# Tuning an antibody Fv against a Streptosporangiaceae lysozyme

The target is a lysozyme from Streptosporangiaceae, possibly one domain of a larger protein. The site combines several helices, a short stretch of strand and the neighbouring loops, with both hydrophobic and charged side chains exposed.

Target sequence: MIQGIDVSDWQGAIDWSAQAETDMEFAFARATEGDGVVDARFTENWAAMGRSGLVRGAYHVARPDGDPLTQARHFLDTVRLAPGDLAAVEFKRGDALPADRVAAFGRRWCAEVARRCGLRPLVWTHAHFAAEGHCEGLETYPLWITAPGHPMGRPAVPPPWHSWTIHQYAGSPIDLDFFAGTLAELLALGAPDKRAK

Starting Fv: VH: QVQLVQSGAEVKKPGSSVKVSCKASGYTKIYNYLHWVRQAPGQGLEWIGYIILGLDEKEYNQNFKDKATITADESTNTAYMELSSLRSEDTAFYFCARGRFTFDYWGQGTTVTVSS VL: DIQLTQSPSSLSASVGDRVTMSCKSSQSLYNSYDKVNLLAWYQQKPGKAPKLLIYWASHLDSGVPSRFSGSGSGTDFTLTISSLQPEDIATYYCHQDLDGITFGGGTKLEIK

Modelled complex:
Amino acid sequence: MIQGIDVSDWQGAIDWSAQAETDMEFAFARATEGDGVVDARFTENWAAMGRSGLVRGAYHVARPDGDPLTQARHFLDTVRLAPGDLAAVEFKRGDALPADRVAAFGRRWCAEVARRCGLRPLVWTHAHFAAEGHCEGLETYPLWITAPGHPMGRPAVPPPWHSWTIHQYAGSPIDLDFFAGTLAELLALGAPDKRAK
Amino acid sequence: QVQLVQSGAEVKKPGSSVKVSCKASGYTKIYNYLHWVRQAPGQGLEWIGYIILGLDEKEYNQNFKDKATITADESTNTAYMELSSLRSEDTAFYFCARGRFTFDYWGQGTTVTVSS
Amino acid sequence: DIQLTQSPSSLSASVGDRVTMSCKSSQSLYNSYDKVNLLAWYQQKPGKAPKLLIYWASHLDSGVPSRFSGSGSGTDFTLTISSLQPEDIATYYCHQDLDGITFGGGTKLEIK
Repeated sequence: MIQGIDVSDWQGAIDWSAQAETDMEFAFARATEGDGVVDARFTENWAAMGRSGLVRGAYHVARPDGDPLTQARHFLDTVRLAPGDLAAVEFKRGDALPADRVAAFGRRWCAEVARRCGLRPLVWTHAHFAAEGHCEGLETYPLWITAPGHPMGRPAVPPPWHSWTIHQYAGSPIDLDFFAGTLAELLALGAPDKRAK
Repeated sequence: QVQLVQSGAEVKKPGSSVKVSCKASGYTKIYNYLHWVRQAPGQGLEWIGYIILGLDEKEYNQNFKDKATITADESTNTAYMELSSLRSEDTAFYFCARGRFTFDYWGQGTTVTVSS
Repeated sequence: DIQLTQSPSSLSASVGDRVTMSCKSSQSLYNSYDKVNLLAWYQQKPGKAPKLLIYWASHLDSGVPSRFSGSGSGTDFTLTISSLQPEDIATYYCHQDLDGITFGGGTKLEIK
């Protein structure tokens, strides 16, 4: 059973030494939002997560009314991802755009991050947003579904996905996450493109 | 408490090889980076290379690329470093260390003595 | 490869003295992603593994006495002990993690 947490500056200071002593195996920290926001605690959280021995991830909060490549670059200018680190996008805002335009944003953001890092970012979303067509073409990226009203490990999987990778199953006072797989599979999400031999 | 526990001292003849182990003991998380560092008698610290546990991702100091081979056994939470074609200059303390950016856990060190 | 040059190679001072030692890098150690200089300082006593003192040029590791401080940026860095204590006898190494990993040659500190 592989569990983790996710945080932003809203949680305030986190005792990462204490988190490392629990059964938690991974953590995500908010890095950026839109084209210019940096989470006030990202540098502190990121460094402490790396020193704790948790598998660490960073996430970007998407603003689809802006340019996806500008936002991907802002994220990657803020976060140094190395082998074993994870990337994600929080993708729940339509910004009053048609669903196909929101989906196009998501595809472009994810493709740019994948191109630059060799990693497939996770897409964090909820079932209603995805079912409205906002996530077309994103099914090739791992799903991080938020469904706190469902039992751990049993979220509803919305189109266009057929399976989930991380279930955010509780949200207060801290977000709790459950990974669908083994520890080796979790680490593989952070492996850059295979180099044969 | 988490500790890095290394295998015991080794005495080897020139031309042979040696394999040093480094096992995490106690309650442990996945290690992202496990490094090997050597220190010849009376000398400074010299980084050899790292492996990321759980990934087959490695990097070596260019000076050790033909000398050292770093491996891991994830089922036992153990990293290994093999030194080949040993020479008297390979006589040193060998440390394993863990950390991203910095080395916050260190093994106790393993003495390798190469006697002619 | 990034080279680190420490000076002096050895240093002798009295208890209570302010002690400084230098680490110079062949290239800037500033990382624009983390907005920090990727330089650390370690203390090593004879027969023991090194102990981390300072990370990111100026951040004290947990449990390190406040008499230790790090400063500098880019290529020039300093470790300072504001009031030397007898237990500070050790060799001090700087370390960079910007491109590969290298250590400086060390500064051996002794009490007069």

Every structure and every change in binding described here is a computational prediction, with no measurement to confirm it. Residues are numbered sequentially along each chain, not by an antibody numbering scheme. Each variant is built on and compared with the incumbent, the best design so far.

## CDR-H2 and CDR-H3 beside the target's loops

The first variant combines heavy-chain E57S with light-chain Y55E. Glu57 rests against target Pro83 and Pro192, while Tyr55, a framework residue, lies against target Arg51. This variant is predicted to bind less strongly, and the starting design stays. No reliable bound structure emerges. Both mutations remove packing surface, which may outweigh any attraction between the new glutamate and Arg51, but their effects cannot be separated.

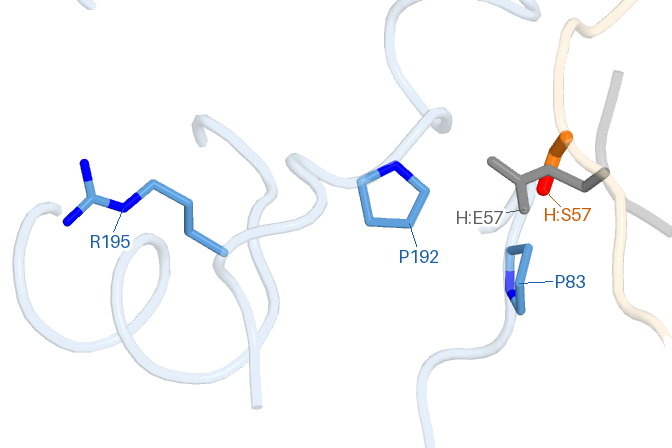
Heavy-chain E57S near target Pro83, Pro192 and Arg195, with the old side chain gray, the new one orange and target residues blue. Only one of the repeated predictions is pictured each time, with dashes for its possible hydrogen bonds; the description keeps to bonds found in a majority of the models.

Heavy-chain E57I alters the same proline-facing glutamate on its own. The predicted grip loosens, and the binding mode becomes uncertain. Hydrophobic bulk evidently is not enough here. Since serine also appears in a losing variant, the position may need glutamate's reach or charge.

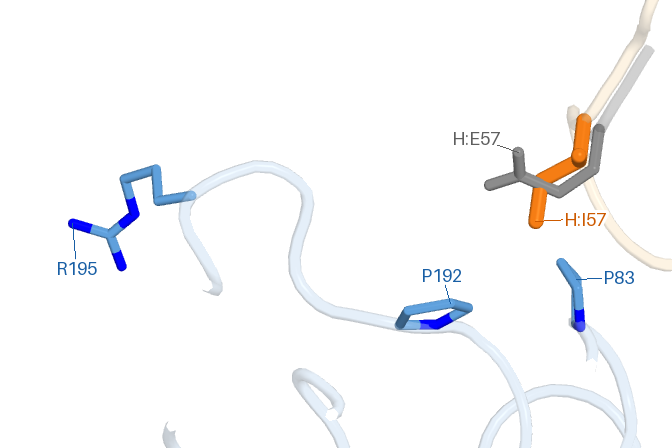
Heavy-chain E57I with target Pro83, Pro192 and Arg195.

Heavy-chain R100K changes a CDR-H3 arginine that touches target Gly50 and sits near the like charge of target Arg56. The expected direction for binding is downward, with no dependable placement of the Fv. Lysine keeps the charge, so arginine's flat guanidinium group, with its wider hydrogen-bonding options, may be what matters.

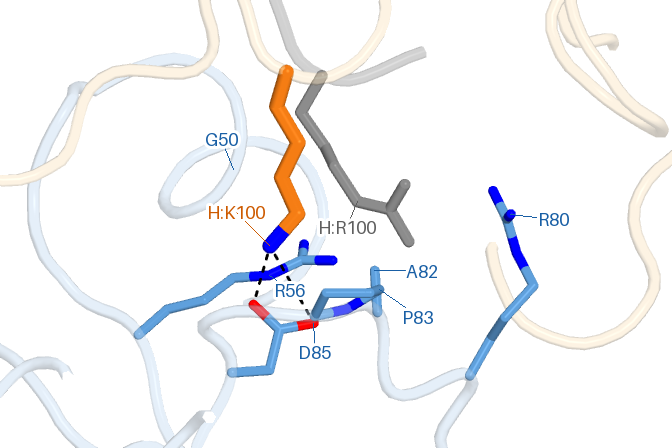
Heavy-chain R100K with target Gly50, Arg56 and Asp85.

## The rim of the site and CDR-H3

Heavy-chain N32D and light-chain D97S change residues in CDR-H1 and CDR-L3 that have no persistent contact with the target. The modelled grip of this variant loosens, and its position on the target is unresolved. Contacts do not explain the result, though an effect on loop shape is possible.

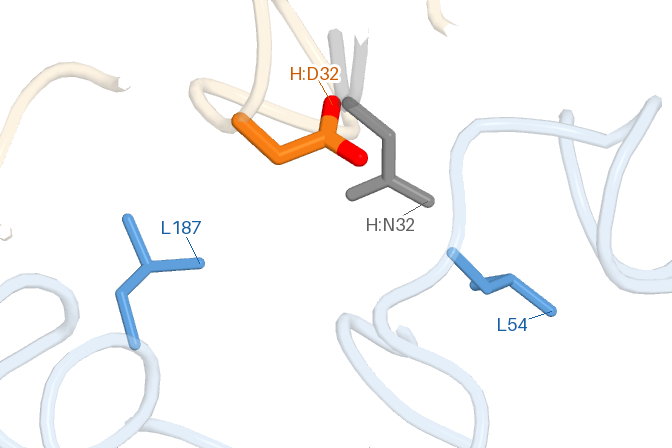
Heavy-chain N32D with target Leu54 and Leu187.

Next come heavy-chain G54S and light-chain L38Y. Gly54 grazes target Leu187, and Leu38 only brushes target Arg80. The variant is expected to bind more weakly and yields no trustworthy complex. Both side chains grow, so crowding is plausible, as is strain from replacing a loop glycine.

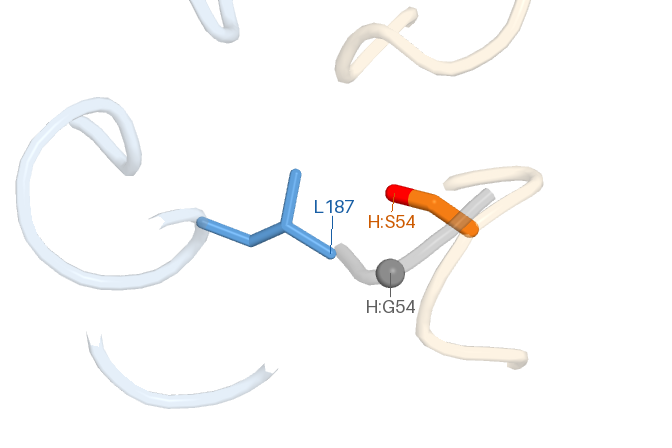
Heavy-chain G54S beside target Leu187.

Heavy-chain R100S and T102I alter CDR-H3, where Arg100 meets target Gly50 and Thr102 hydrogen-bonds to target Arg51. The predicted hold weakens, again without a clear pose, so the starting design remains the incumbent. Serine removes the repulsion with target Arg56 but, like lysine, lacks the guanidinium group. Isoleucine also gives up the hydrogen-bonding hydroxyl, so either could be responsible.

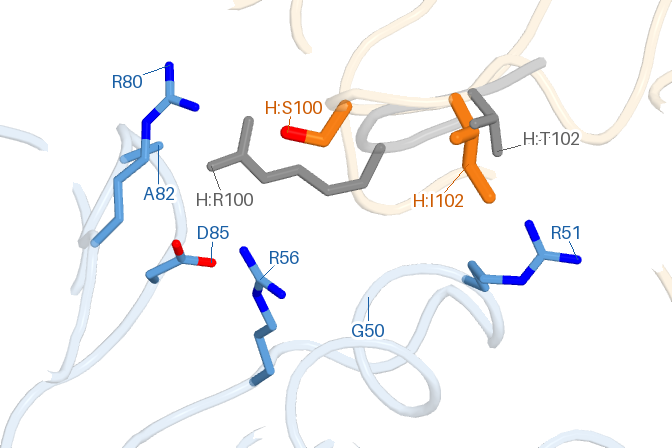
Heavy-chain R100S and T102I, laid onto the earlier design's pose, with target Gly50, Arg51 and Arg56.

## Aromatic residues in CDR-L1, CDR-H1 and CDR-H3

Light-chain Y33F removes the hydroxyl from a ring that lies along target Asp77, Thr78, Val79 and Arg80. Predicted binding moves upward, and this variant becomes the incumbent. Phe33 keeps the packing on Thr78 through Arg80 but no longer reaches Asp77. Elsewhere, heavy-chain Glu57 gains a salt bridge with target Lys194. The ring seems to do the useful work, and losing the hydroxyl may let the Fv settle differently.

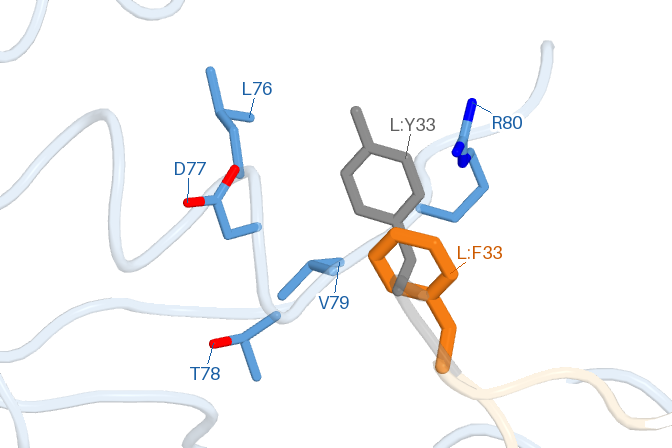
Light-chain Y33F with target Asp77, Thr78, Val79 and Arg80.

Heavy-chain Y31V replaces a tyrosine that, in the incumbent, nestles against target Val55, Gly84 and Leu187. The computed grip loosens, so Tyr31 stays. Val31 touches target Gly53 and Val55 and makes a backbone-to-backbone hydrogen bond with Gly53, which heavy-chain Lys29 now packs against too. These gains apparently cannot replace the ring's reach to Gly84 and Leu187.

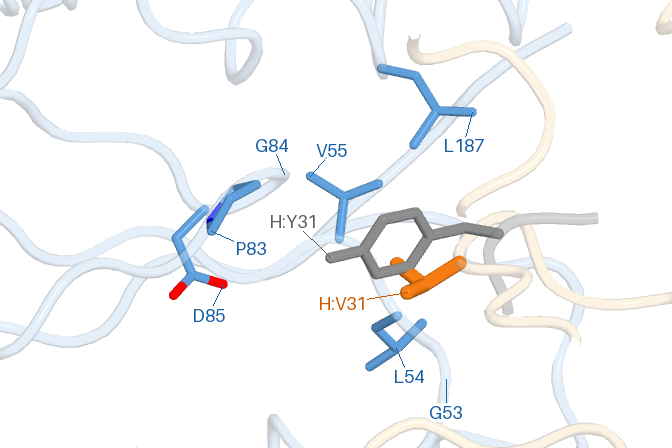
Heavy-chain Y31V with target Gly53, Val55, Gly84 and Leu187.

Heavy-chain F101L changes a CDR-H3 ring lying over target Gly50 and Arg51. This variant is predicted to bind far less strongly, and no convincing pose remains. A flat ring can cover the helix surface that glycine leaves open and lie alongside arginine, which branched leucine likely does poorly.

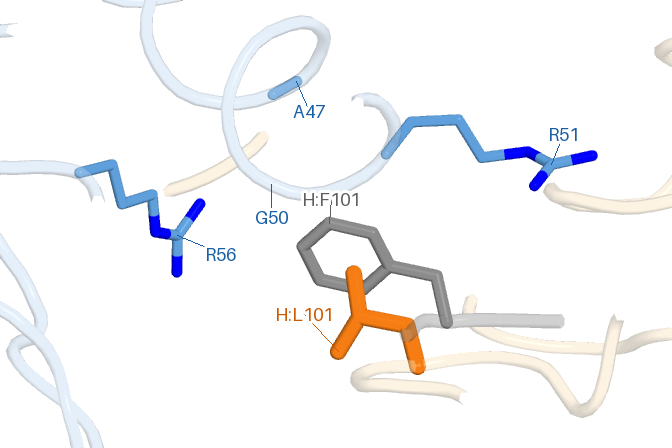
Heavy-chain F101L with target Ala47, Gly50, Arg51 and Arg56.

Heavy-chain I30V and F101Y alter that same ring along with an isoleucine touching target Leu183. The predicted grip tightens, and both mutations are carried forward. Val30 still contacts Leu183, while Tyr101 packs on target Ala47 and Gly50 and hydrogen-bonds to Arg56. Heavy-chain Tyr33 loses a hydrogen bond to the backbone of target Pro83. The bond to Arg56 is an appealing explanation, but neither mutation is tested alone.

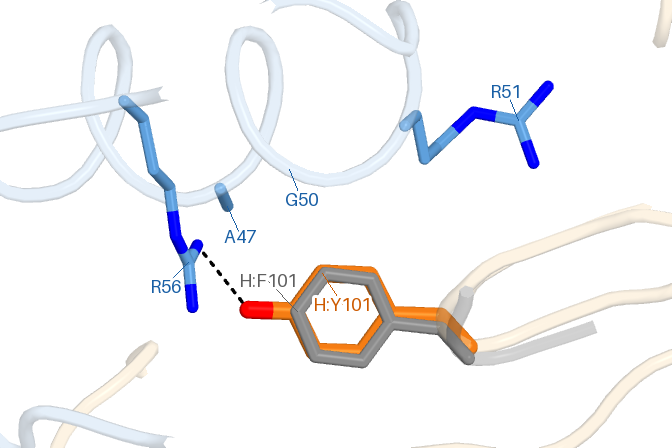
Heavy-chain F101Y with target Ala47, Gly50, Arg51 and Arg56.

## CDR-L1 at Arg80 and the heavy-chain loops

Light-chain N31D puts a negative charge on a residue that only skims target Arg80. The computed direction for binding is upward, giving a new incumbent. Asp31 forms a salt bridge with Arg80, and light-chain Asp34 gains one as well. Heavy-chain Lys29 loses a hydrogen bond to the backbone of target Ala20, and heavy-chain Tyr31 loses contact with target Leu54. Adding a complementary charge with almost no change in size seems worth those losses.

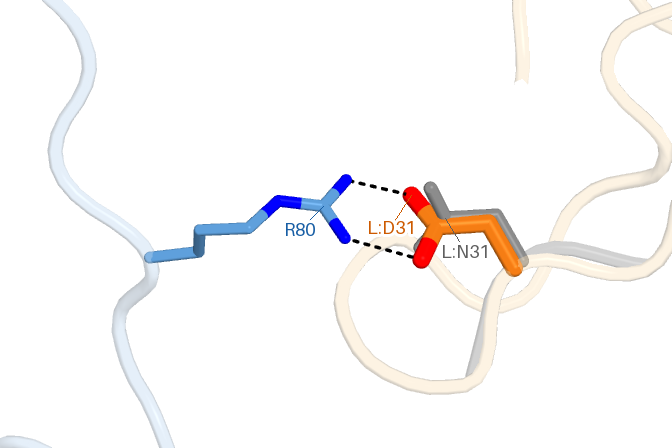
Light-chain N31D beside target Arg80.

Heavy-chain L53F and Y101V come together. Leu53 has marginal contact with target Leu187, whereas Tyr101 now covers target Ala47, Gly50 and Arg51 and bonds to Arg56. The modelled grip loosens sharply, and the incumbent stands. Phe53 remains marginal and Val101 makes no lasting contact, although heavy-chain Lys29 regains its bond to target Ala20. Losing the ring is the likely cause, consistent with F101L, but L53F may contribute.

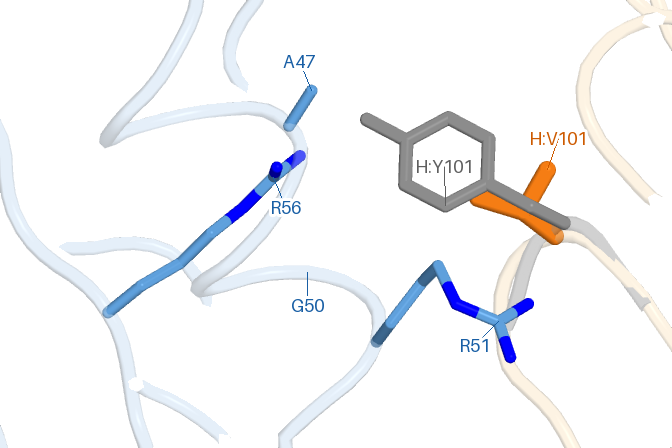
Heavy-chain Y101V with target Ala47, Gly50, Arg51 and Arg56.

Heavy-chain K29Y and N32S both sit in CDR-H1. Lys29 packs against target Ala20, Gly53 and Leu54 and hydrogen-bonds to the backbone of Thr22 and Met24, while Asn32 now grazes target Gly53. The variant is expected to bind less strongly and is dropped. Neither new residue holds on to the target. Heavy-chain Asp104 gains a salt bridge with target Arg51, but heavy-chain Leu55 slips off target Ala191. Lysine's flexible, amine-tipped side chain likely suits those backbone carbonyls better than a rigid ring, though N32S is not ruled out.

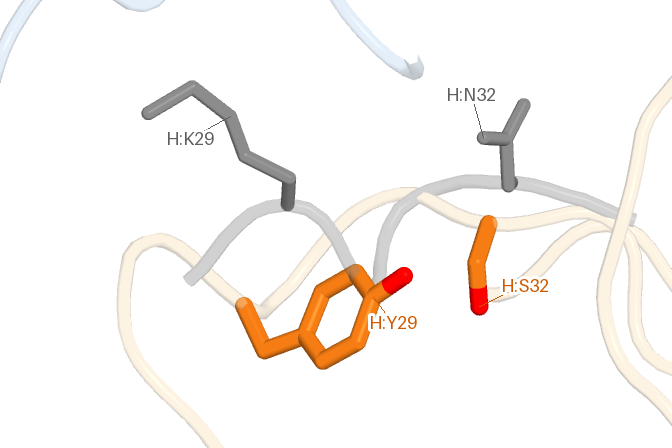
Heavy-chain K29Y and N32S, with the old binder laid onto the new pose and no target residue close enough to draw.

Heavy-chain G54V alters the CDR-H2 glycine that brushes target Leu187. The predicted hold becomes much weaker, so Gly54 stays. Val54 does pack on target Leu183, Ala184 and Leu187, but heavy-chain Leu55 loses target Ala191, and heavy-chain Glu57 ends up near the like charge of target Asp193. A side chain here probably displaces or strains the loop, which also fits the G54S variant. New contacts can come at their neighbours' expense.

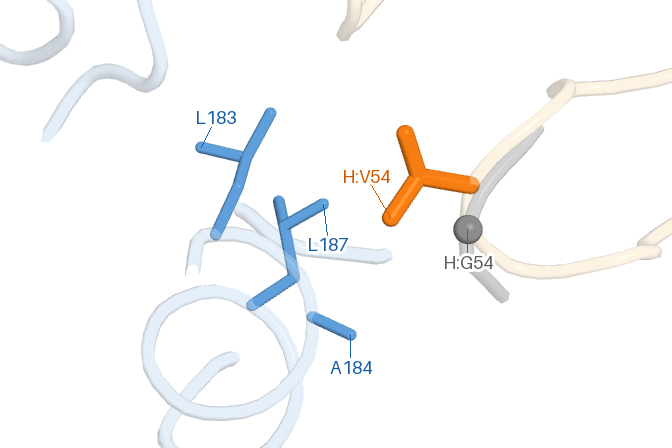
Heavy-chain G54V with target Leu183, Ala184 and Leu187.

Heavy-chain T102S is paired with light-chain D34L. Thr102 by now only grazes target Arg51, and Asp34 has its salt bridge with target Arg80. Expected binding goes up, and both mutations are kept. Ser102 stays in light contact with Arg51, while Leu34 packs on target Ala47, which heavy-chain Tyr101 no longer touches. With light-chain Asp31 already pairing with Arg80, a hydrophobic contact may be worth more than another acid, although T102S could share the credit.

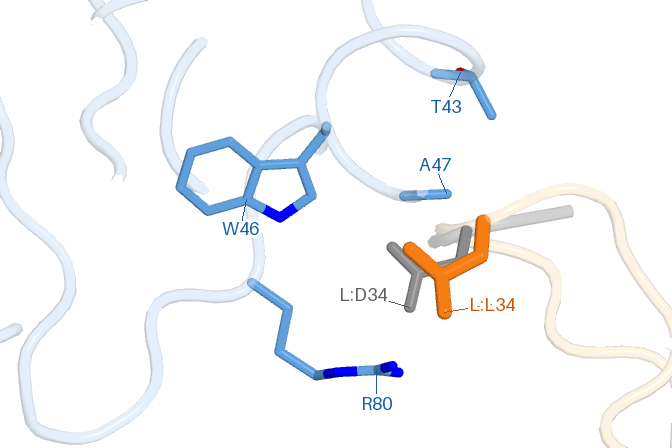
Light-chain D34L with target Thr43, Trp46, Ala47 and Arg80.

## The complete interface

That last variant is the best overall, with a confidently modelled interface and far stronger predicted binding than the starting design. It carries heavy-chain I30V, F101Y and T102S, and light-chain N31D, Y33F and D34L.

Final Fv: VH: QVQLVQSGAEVKKPGSSVKVSCKASGYTKVYNYLHWVRQAPGQGLEWIGYIILGLDEKEYNQNFKDKATITADESTNTAYMELSSLRSEDTAFYFCARGRYSFDYWGQGTTVTVSS VL: DIQLTQSPSSLSASVGDRVTMSCKSSQSLYDSFLKVNLLAWYQQKPGKAPKLLIYWASHLDSGVPSRFSGSGSGTDFTLTISSLQPEDIATYYCHQDLDGITFGGGTKLEIK

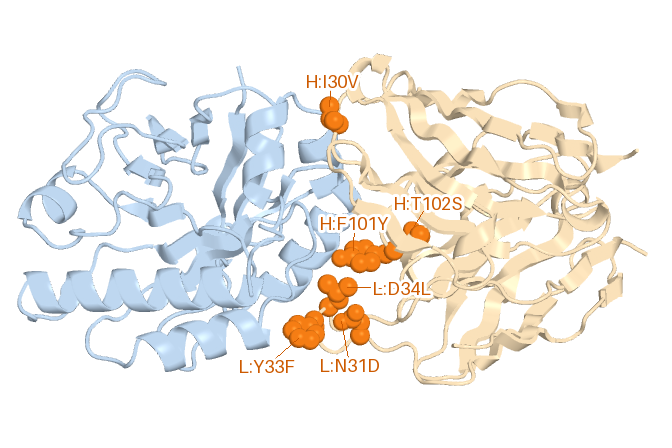
The whole final complex, with the target pale blue, the binder pale orange and side chains that differ from the start as orange spheres.

## What this target wants

The predictions favor flat aromatic side chains in three places: heavy-chain Tyr101 over target Gly50 and Arg51, with a hydrogen bond to Arg56; heavy-chain Tyr31 against target Val55, Gly84 and Leu187; and light-chain Phe33 along target Thr78 to Arg80. Aliphatic residues fill in around them, with heavy-chain Val30 on target Leu183, heavy-chain Leu55 on target Pro83, Leu187 and Ala191, and light-chain Leu34 on target Ala47.

They also favor acids facing the target's basic residues: light-chain Asp31 at Arg80, light-chain Asp61 at Arg51 and heavy-chain Glu57 at Lys194. Light-chain Tyr55 and Trp56 add packing around target Arg51. Heavy-chain Lys29 is worth keeping for its bonds to the target backbone, as is heavy-chain Arg100, which in the final model pairs with target Asp85 despite the nearby Arg56.

The predictions argue against aliphatic replacements for the rings at heavy-chain 31 and 101, adding a side chain at heavy-chain Gly54, and trading away heavy-chain Glu57 or Arg100, even for something as similar as lysine is to arginine.